The target is a DnaJ domain protein from Bacteroidaceae.

Target sequence: MRLAKWFRWVFPAKNKTNESINIVNSIAKTKKLHKELILYAHPDKHPNNQELATRLSERINENRFNYSELLKLQDIINKELYIKE

Starting minibinder sequence: SGYAEWIKEITYLTLEFIDFLLDHYKKDKKNGELSGELAEVYIKNLVDIIKEGIEDIDYIIKLYEEKIKKEKEENQ

A model of the two together, with the target as the first chain:
């Protein structure tokens, strides 16, 4: 009972609600993309190109909260790590 | 072991995303911009972040179990 009382909601302006929902959903999308990129670029999966895979993994982790940078890194991984697997 | 360090890294990454989400929640609440709909979106995303972190750890545990199984077969 008492734990439910602090979940009371405030009704903010509608235009801000849609923008904030997009930001929150972007956080979840960013985490999902970050996880996928680390799994693709892990140096253990690229024994013939470990130096590049390590550098890309470091950049992925540095940009873990930045969806647009992770998309750029996704393109780089597809072009440079997966052309000859 | 290296697998224990990998699980620890996933746990810290999961906590960082939770902190990032909560920072945005606090800003929306402070600005009077936290609707009931938005609060439900925050709760759903929090659950998803935790669930995905657990799934990542389960995957790493499976990789460790496969390594141990192969080592036992090689030592027969």
């Amino acid at each position: 009972m008492r734990l439910a009382k602090w979940f009371r909601w405030v009704f903010p302006a509608k235009n801000k609600t849609n923008e904030s929902i997009n930001i929150v959903n972007s956080i979840a999308k960013t985490k999902k993309l970050h996880k996928e990129l680390i799994l693709y670029a892990h140096p253990d999966k690229h024994p013939n190109n470990q130096e590049l895979a390590t550098r890309l993994s470091e950049r992925i982790n540095e940009n873990r909260f930045n969806y647009s940078e992770l998309l750029k890194l996704q393109d780089i991984i597809n072009k440079e790590l997966y052309i000859k697997e | 072991s290296g697998y224990a360090e990998w699980i620890k890294e996933i746990t810290y990454l999961t906590l960082e995303f939770i902190d990032f989400l909560l920072d945005h929640y606090k800003k929306d609440k402070k600005n009077g911009e936290l609707s009931g709909e938005l609060a439900e979106v925050y709760i759903k995303n929090l659950v998803d972040i935790i669930k995905e972190g657990i799934e990542d750890i389960d995957y790493i545990i499976k990789l460790y179990e496969e390594k141990i199984k192969k080592e036992k077969e090689e030592n027969q």

All structures here are predictions, and every effect on binding is inferred from how the modelled interface scores, with nothing measured.

The first design carries L13A, in the binder's first helix, and scores about level with the starting sequence, which remains the template for further substitutions. Leucine rests against target H34 and R64, whereas alanine only grazes H34. Elsewhere, binder D56 gains a salt bridge to target K31. Either the leucine contacts are worth little at this stage, or the new charge pair makes up for them.

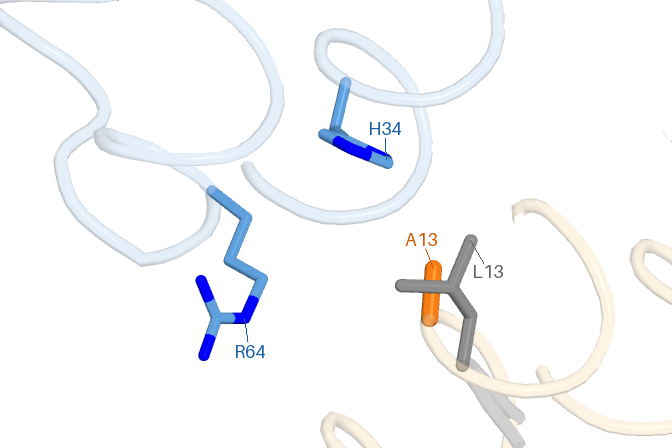
L13A beside target H34 and R64, with the old side chain in gray, the new one in orange and target residues in blue. In every panel, a dashed line is a polar contact in that particular model; the text follows the consensus of the predictions, so the two can differ.

I43A and E52K, made together in the second helix, give a design that underperforms in silico. Binder I43 has no steady contact with the target, while E52 forms a salt bridge with target K31. After the change, the binder cannot be placed with confidence. A lysine facing another lysine is a plausible cause, but the smaller side chain at position 43 could also contribute. Neither substitution is kept.

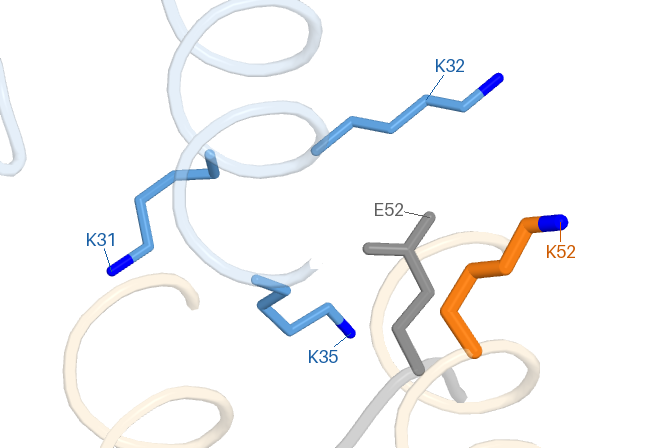
E52K with target K31, K32 and K35.

With E9K in the first helix, the design is superior by the score and becomes the template. Neither the glutamate nor the lysine touches the target consistently, so direct contacts do not explain the gain.

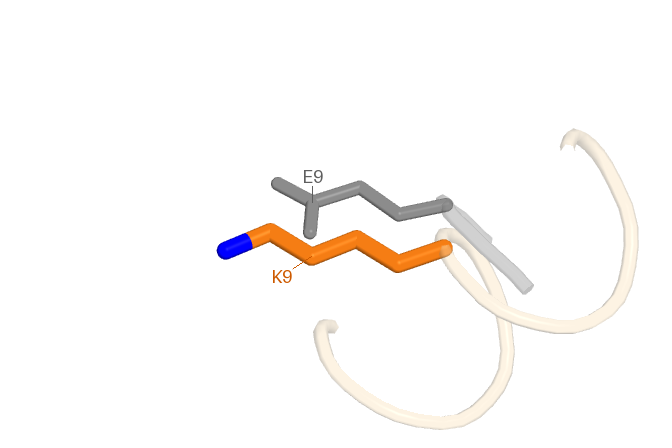
E9K, with no target residue close enough to be drawn.

N45R is expected to reduce affinity and is discarded. From the second helix, the binder's asparagine lies against target V24 and hydrogen bonds to target N25. With arginine, the prediction no longer settles on a reliable binding mode. The site probably suits a short polar group better than a long, charged one.

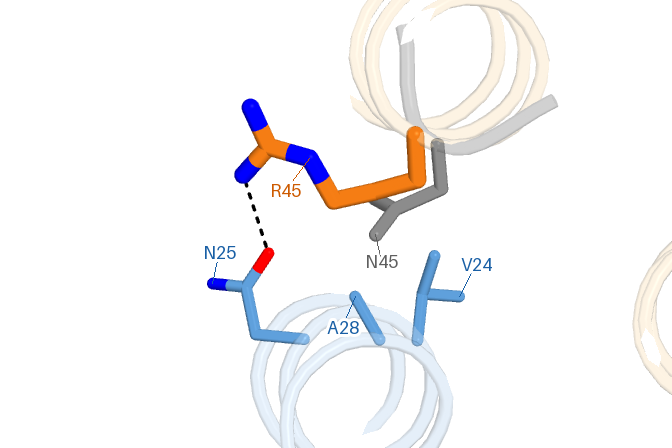
N45R with target V24, N25 and A28.

The next design, F17E, scores far below the template. In the starting complex, this first-helix phenylalanine sits among target T30, K31, R64 and F65, where a ring can meet both another aromatic ring and the hydrocarbon stems of basic side chains. The glutamate design yields no trustworthy placement. Nearby positive charges apparently cannot compensate for the loss of a large nonpolar surface.

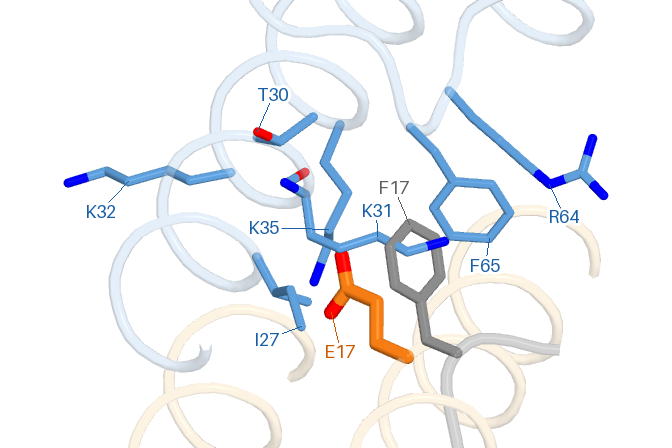
F17E with target I27, T30, K31, K32, K35, R64 and F65.

L38M, in the second helix, is inferior by the score. Leucine fits against target S20 and I21, and with methionine the binder's position becomes uncertain. Both residues are hydrophobic and similar in size, so the preference may be for leucine's branched shape over a more flexible chain. The template keeps L38.

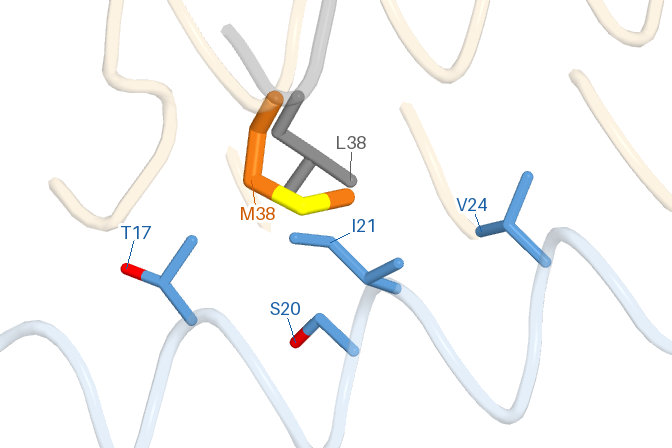
L38M with target T17, S20, I21 and V24.

A design with F17L is expected to be a far weaker binder than the template. Leucine keeps the position nonpolar, yet no convincing complex emerges once the ring that meets target T30, K31, R64 and F65 is gone. Taken with F17E, this suggests that hydrophobicity alone is insufficient, and that the size or flat aromatic face of phenylalanine matters.

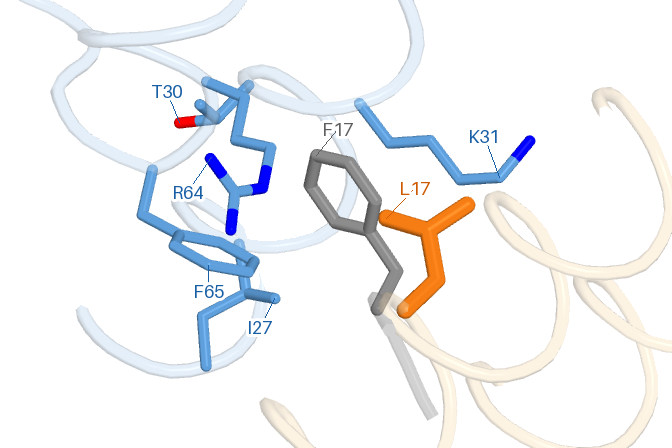
F17L laid onto the earlier design's pose, with target I27, T30, K31, R64 and F65.

E16R reverses a charge in the first helix, and the design scores below the template. The glutamate lies along target R64 and forms a salt bridge with it, while the arginine design cannot be positioned reliably. The likely reason is that an attractive pair has been exchanged for two positive charges. E16 stays.

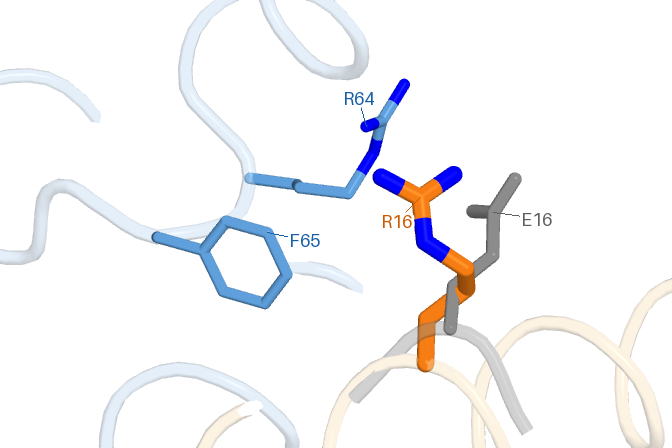
E16R with target R64 and F65.

In the loop between the binder's helices, S35N leaves the score essentially unchanged. Serine only brushes target T17, and asparagine reaches it with a hydrogen bond. An exposed hydrogen bond often brings little net benefit because both partners give up bonds to water, which may be the case here. The substitution is not carried forward.

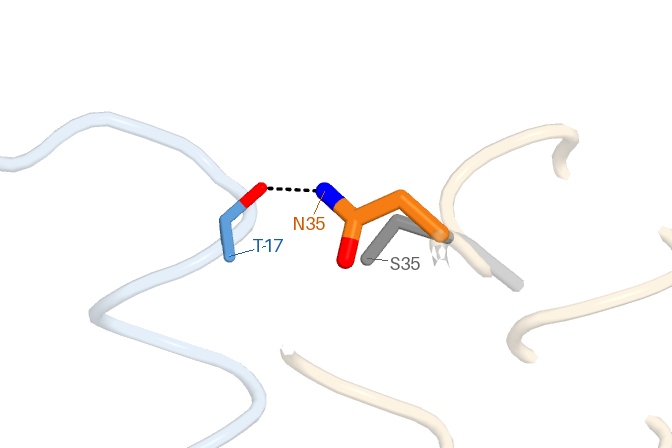
S35N with target T17.

The pair L13I and L21G, both in the first helix, underperforms in silico and is dropped. In the template, binder L13 contacts target H34, and binder L21 lightly touches target V24 and I27. The new complex is too uncertain for its contacts to be read. Glycine removes a side chain and tends to destabilize helices, while isoleucine moves a branch closer to the backbone. Either could be responsible, and this design cannot separate them.

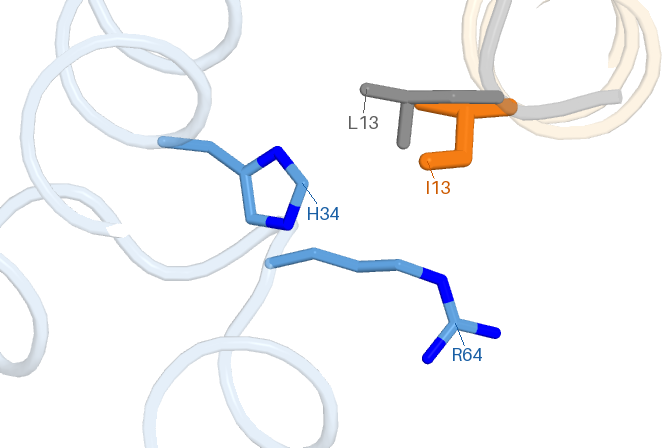
L13I with target H34 and R64.

E33I, a loop substitution, is expected to enhance affinity and joins K9 in the template. The glutamate's salt bridge to target K16 gives way to light contacts between isoleucine and target K16, T17 and S20. Binder D28 also regains a hydrogen bond to target S20 that was present in the starting complex. The loop may sit better with a nonpolar residue here, enough to outweigh the loss of a charge pair.

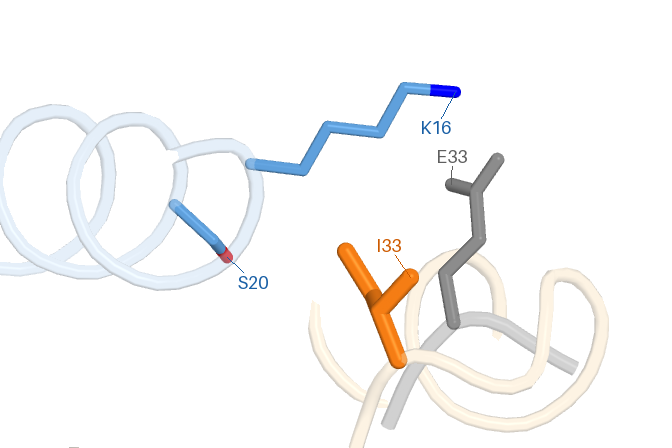
E33I with target K16 and S20.

On this template, E16I is inferior by the score. Isoleucine preserves the glutamate's contact with target F65 but cannot form its salt bridge to target R64. Since both a neutral and a positive replacement fall short, the negative charge appears to be what position 16 contributes, and the glutamate is retained.

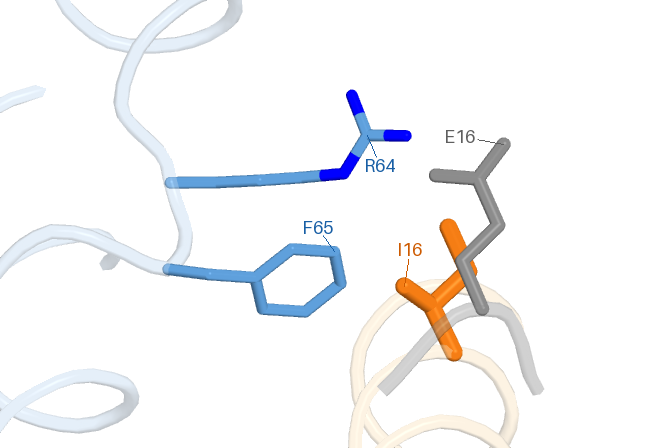
E16I with target R64 and F65.

K9E restores the starting residue at position 9, and the design scores below the template. Lysine has no stable partner on the target, whereas glutamate just reaches target H42, and binder W6 picks up contacts with target I38, L39 and H42. Added contacts therefore do not guarantee a better score. The result agrees with the earlier preference for K9, which is kept, although the contacts still do not account for it.

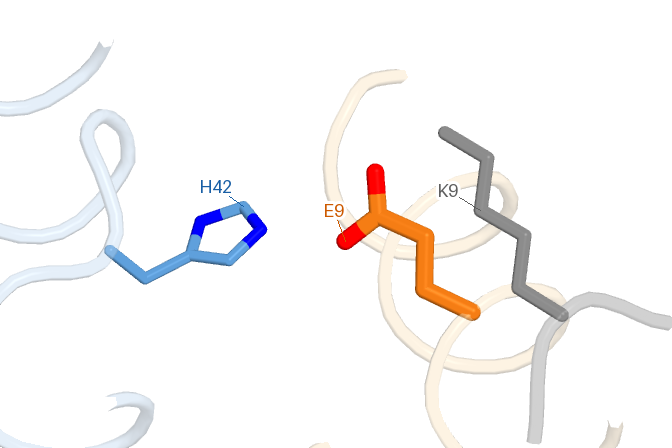
K9E with target H42.

At the neighboring position, I10N outperforms the template in silico and is adopted. Neither isoleucine nor asparagine makes a lasting contact with the target. An indirect effect on the first helix is possible, but the interface offers no explanation.

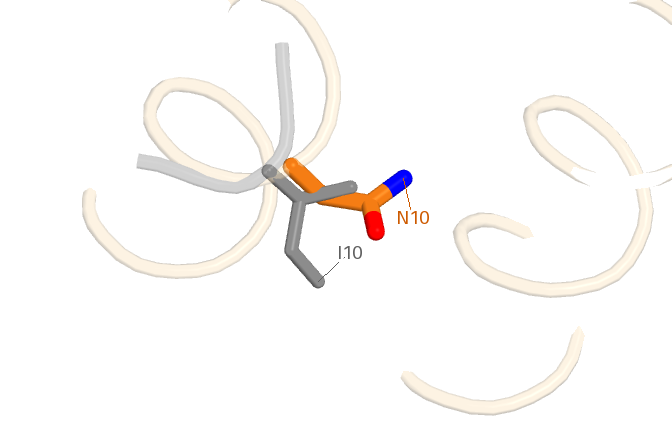
I10N, with no target residue near enough to be shown.

Combining H24K in the first helix with E52D in the second gives a design expected to be a stronger binder, and both substitutions enter the template. Binder H24 leans on target I23 and I27, while its lysine replacement runs along target S20, I23 and V24 and hydrogen bonds to S20. Binder E52 forms salt bridges with target K31 and K35 and touches K32. The shorter aspartate keeps these interactions and adds a salt bridge to K32.

The rest of the interface adjusts as well. Binder L13 now meets target K35, binder T14 hydrogen bonds to target K31, and binder F17 reaches target I27, while binder V41 loses contact with target I21. The helices seem to settle a little differently, but neither substitution can be credited alone.

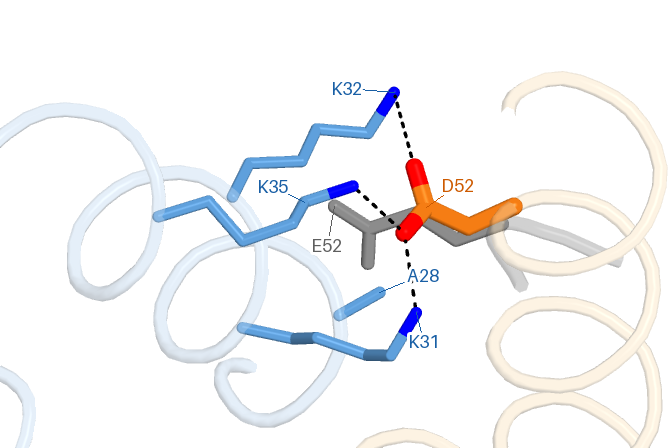
E52D with target A28, K31, K32 and K35.

F20E, in the first helix, is expected to reduce affinity and is not kept. Phenylalanine spans target I27 and F65, whereas glutamate holds on to F65 only. The contacts of binder L13 with target K35 and binder L21 with target V24 disappear, as does the hydrogen bond from binder T14 to target K31. A carboxylate is a poor match for this nonpolar patch, and the wider losses suggest that the ring helps seat the whole helix.

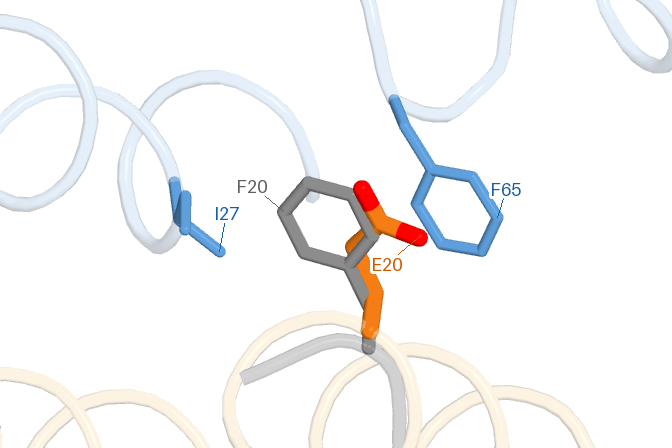
F20E with target I27 and F65.

With F17D, the design underperforms the template in silico. The ring's packing against target I27, K31 and F65 is replaced by salt bridges from aspartate to target K31 and R64. Near the binder's N terminus, G2 and Y3 gain backbone hydrogen bonds to target D44, and Y3 meets target L39. In exchange, binder E16 loses its salt bridge to target R64, binder F20 leaves target F65, and binder L13 leaves target K35. The binder appears to shift, and its new interactions seem not to repay the loss of aromatic packing. F17 is retained.

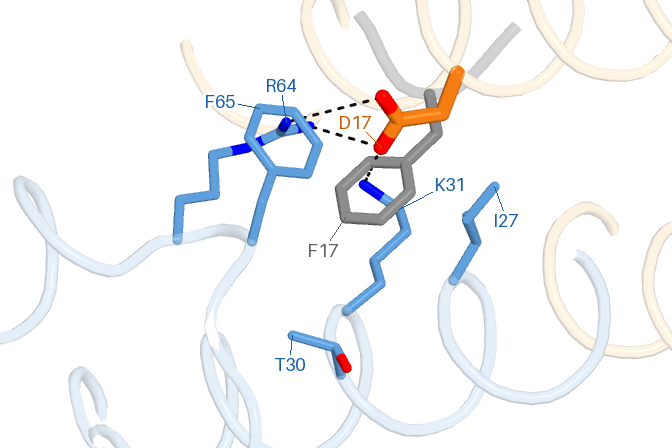
F17D with target I27, T30, K31, R64 and F65.

E16R, tried again on the current template, scores far below it. This time the arginine can be located: it lies against target R64, putting like charges side by side where glutamate makes a salt bridge. Binder L13 also loses contact with target K35, and binder D52 loses its salt bridge to target K32. This supports the inference that position 16 needs an acid, and the template is unchanged.

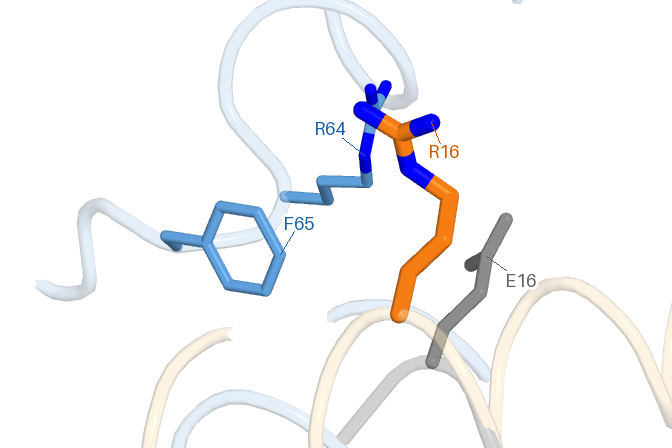
E16R alongside target R64 and F65.

The best design overall carries E9K, I10N, H24K, E33I and E52D. It is far superior to the starting minibinder by the score, and its interface is predicted with confidence.

Final sequence: SGYAEWIKKNTYLTLEFIDFLLDKYKKDKKNGILSGELAEVYIKNLVDIIKDGIEDIDYIIKLYEEKIKKEKEENQ

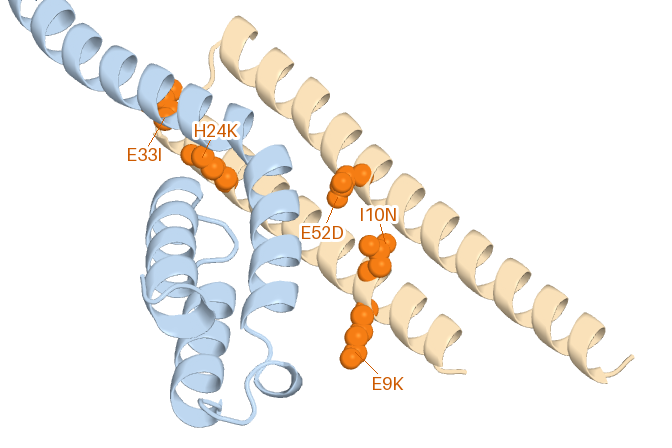
The whole final complex, with the target in pale blue, the binder in pale orange and the side chains that differ from the start as orange spheres.

Against this target, the predictions favor an aromatic center flanked by acidic side chains. Binder F17 and F20 cover target I27 and F65, with F17 also lying against target K31. Acids are disfavored at both positions, and even leucine is a very poor stand-in at 17. Negative charge belongs instead at binder position 16, opposite target R64, and at 52 and 56, facing the target's cluster of K31, K32 and K35. Arginine and isoleucine are best avoided at 16. Lysine at 52 is also suspect, although it was tested only as part of a pair.

Along the target helix from K16 to N25, the predictions favor close-fitting nonpolar residues mixed with hydrogen bonding groups. Leucine is preferred to methionine at binder position 38, isoleucine to glutamate at 33, and asparagine to arginine at 45. Binder K24 and D28 both hydrogen bond to target S20, though the benefit of K24 is seen only together with D52. Alanine at binder position 13 and asparagine at 35 make little difference on the templates where they are tried. Away from any steady contact, the predictions also favor binder K9 and N10, for reasons the modelled interface does not reveal.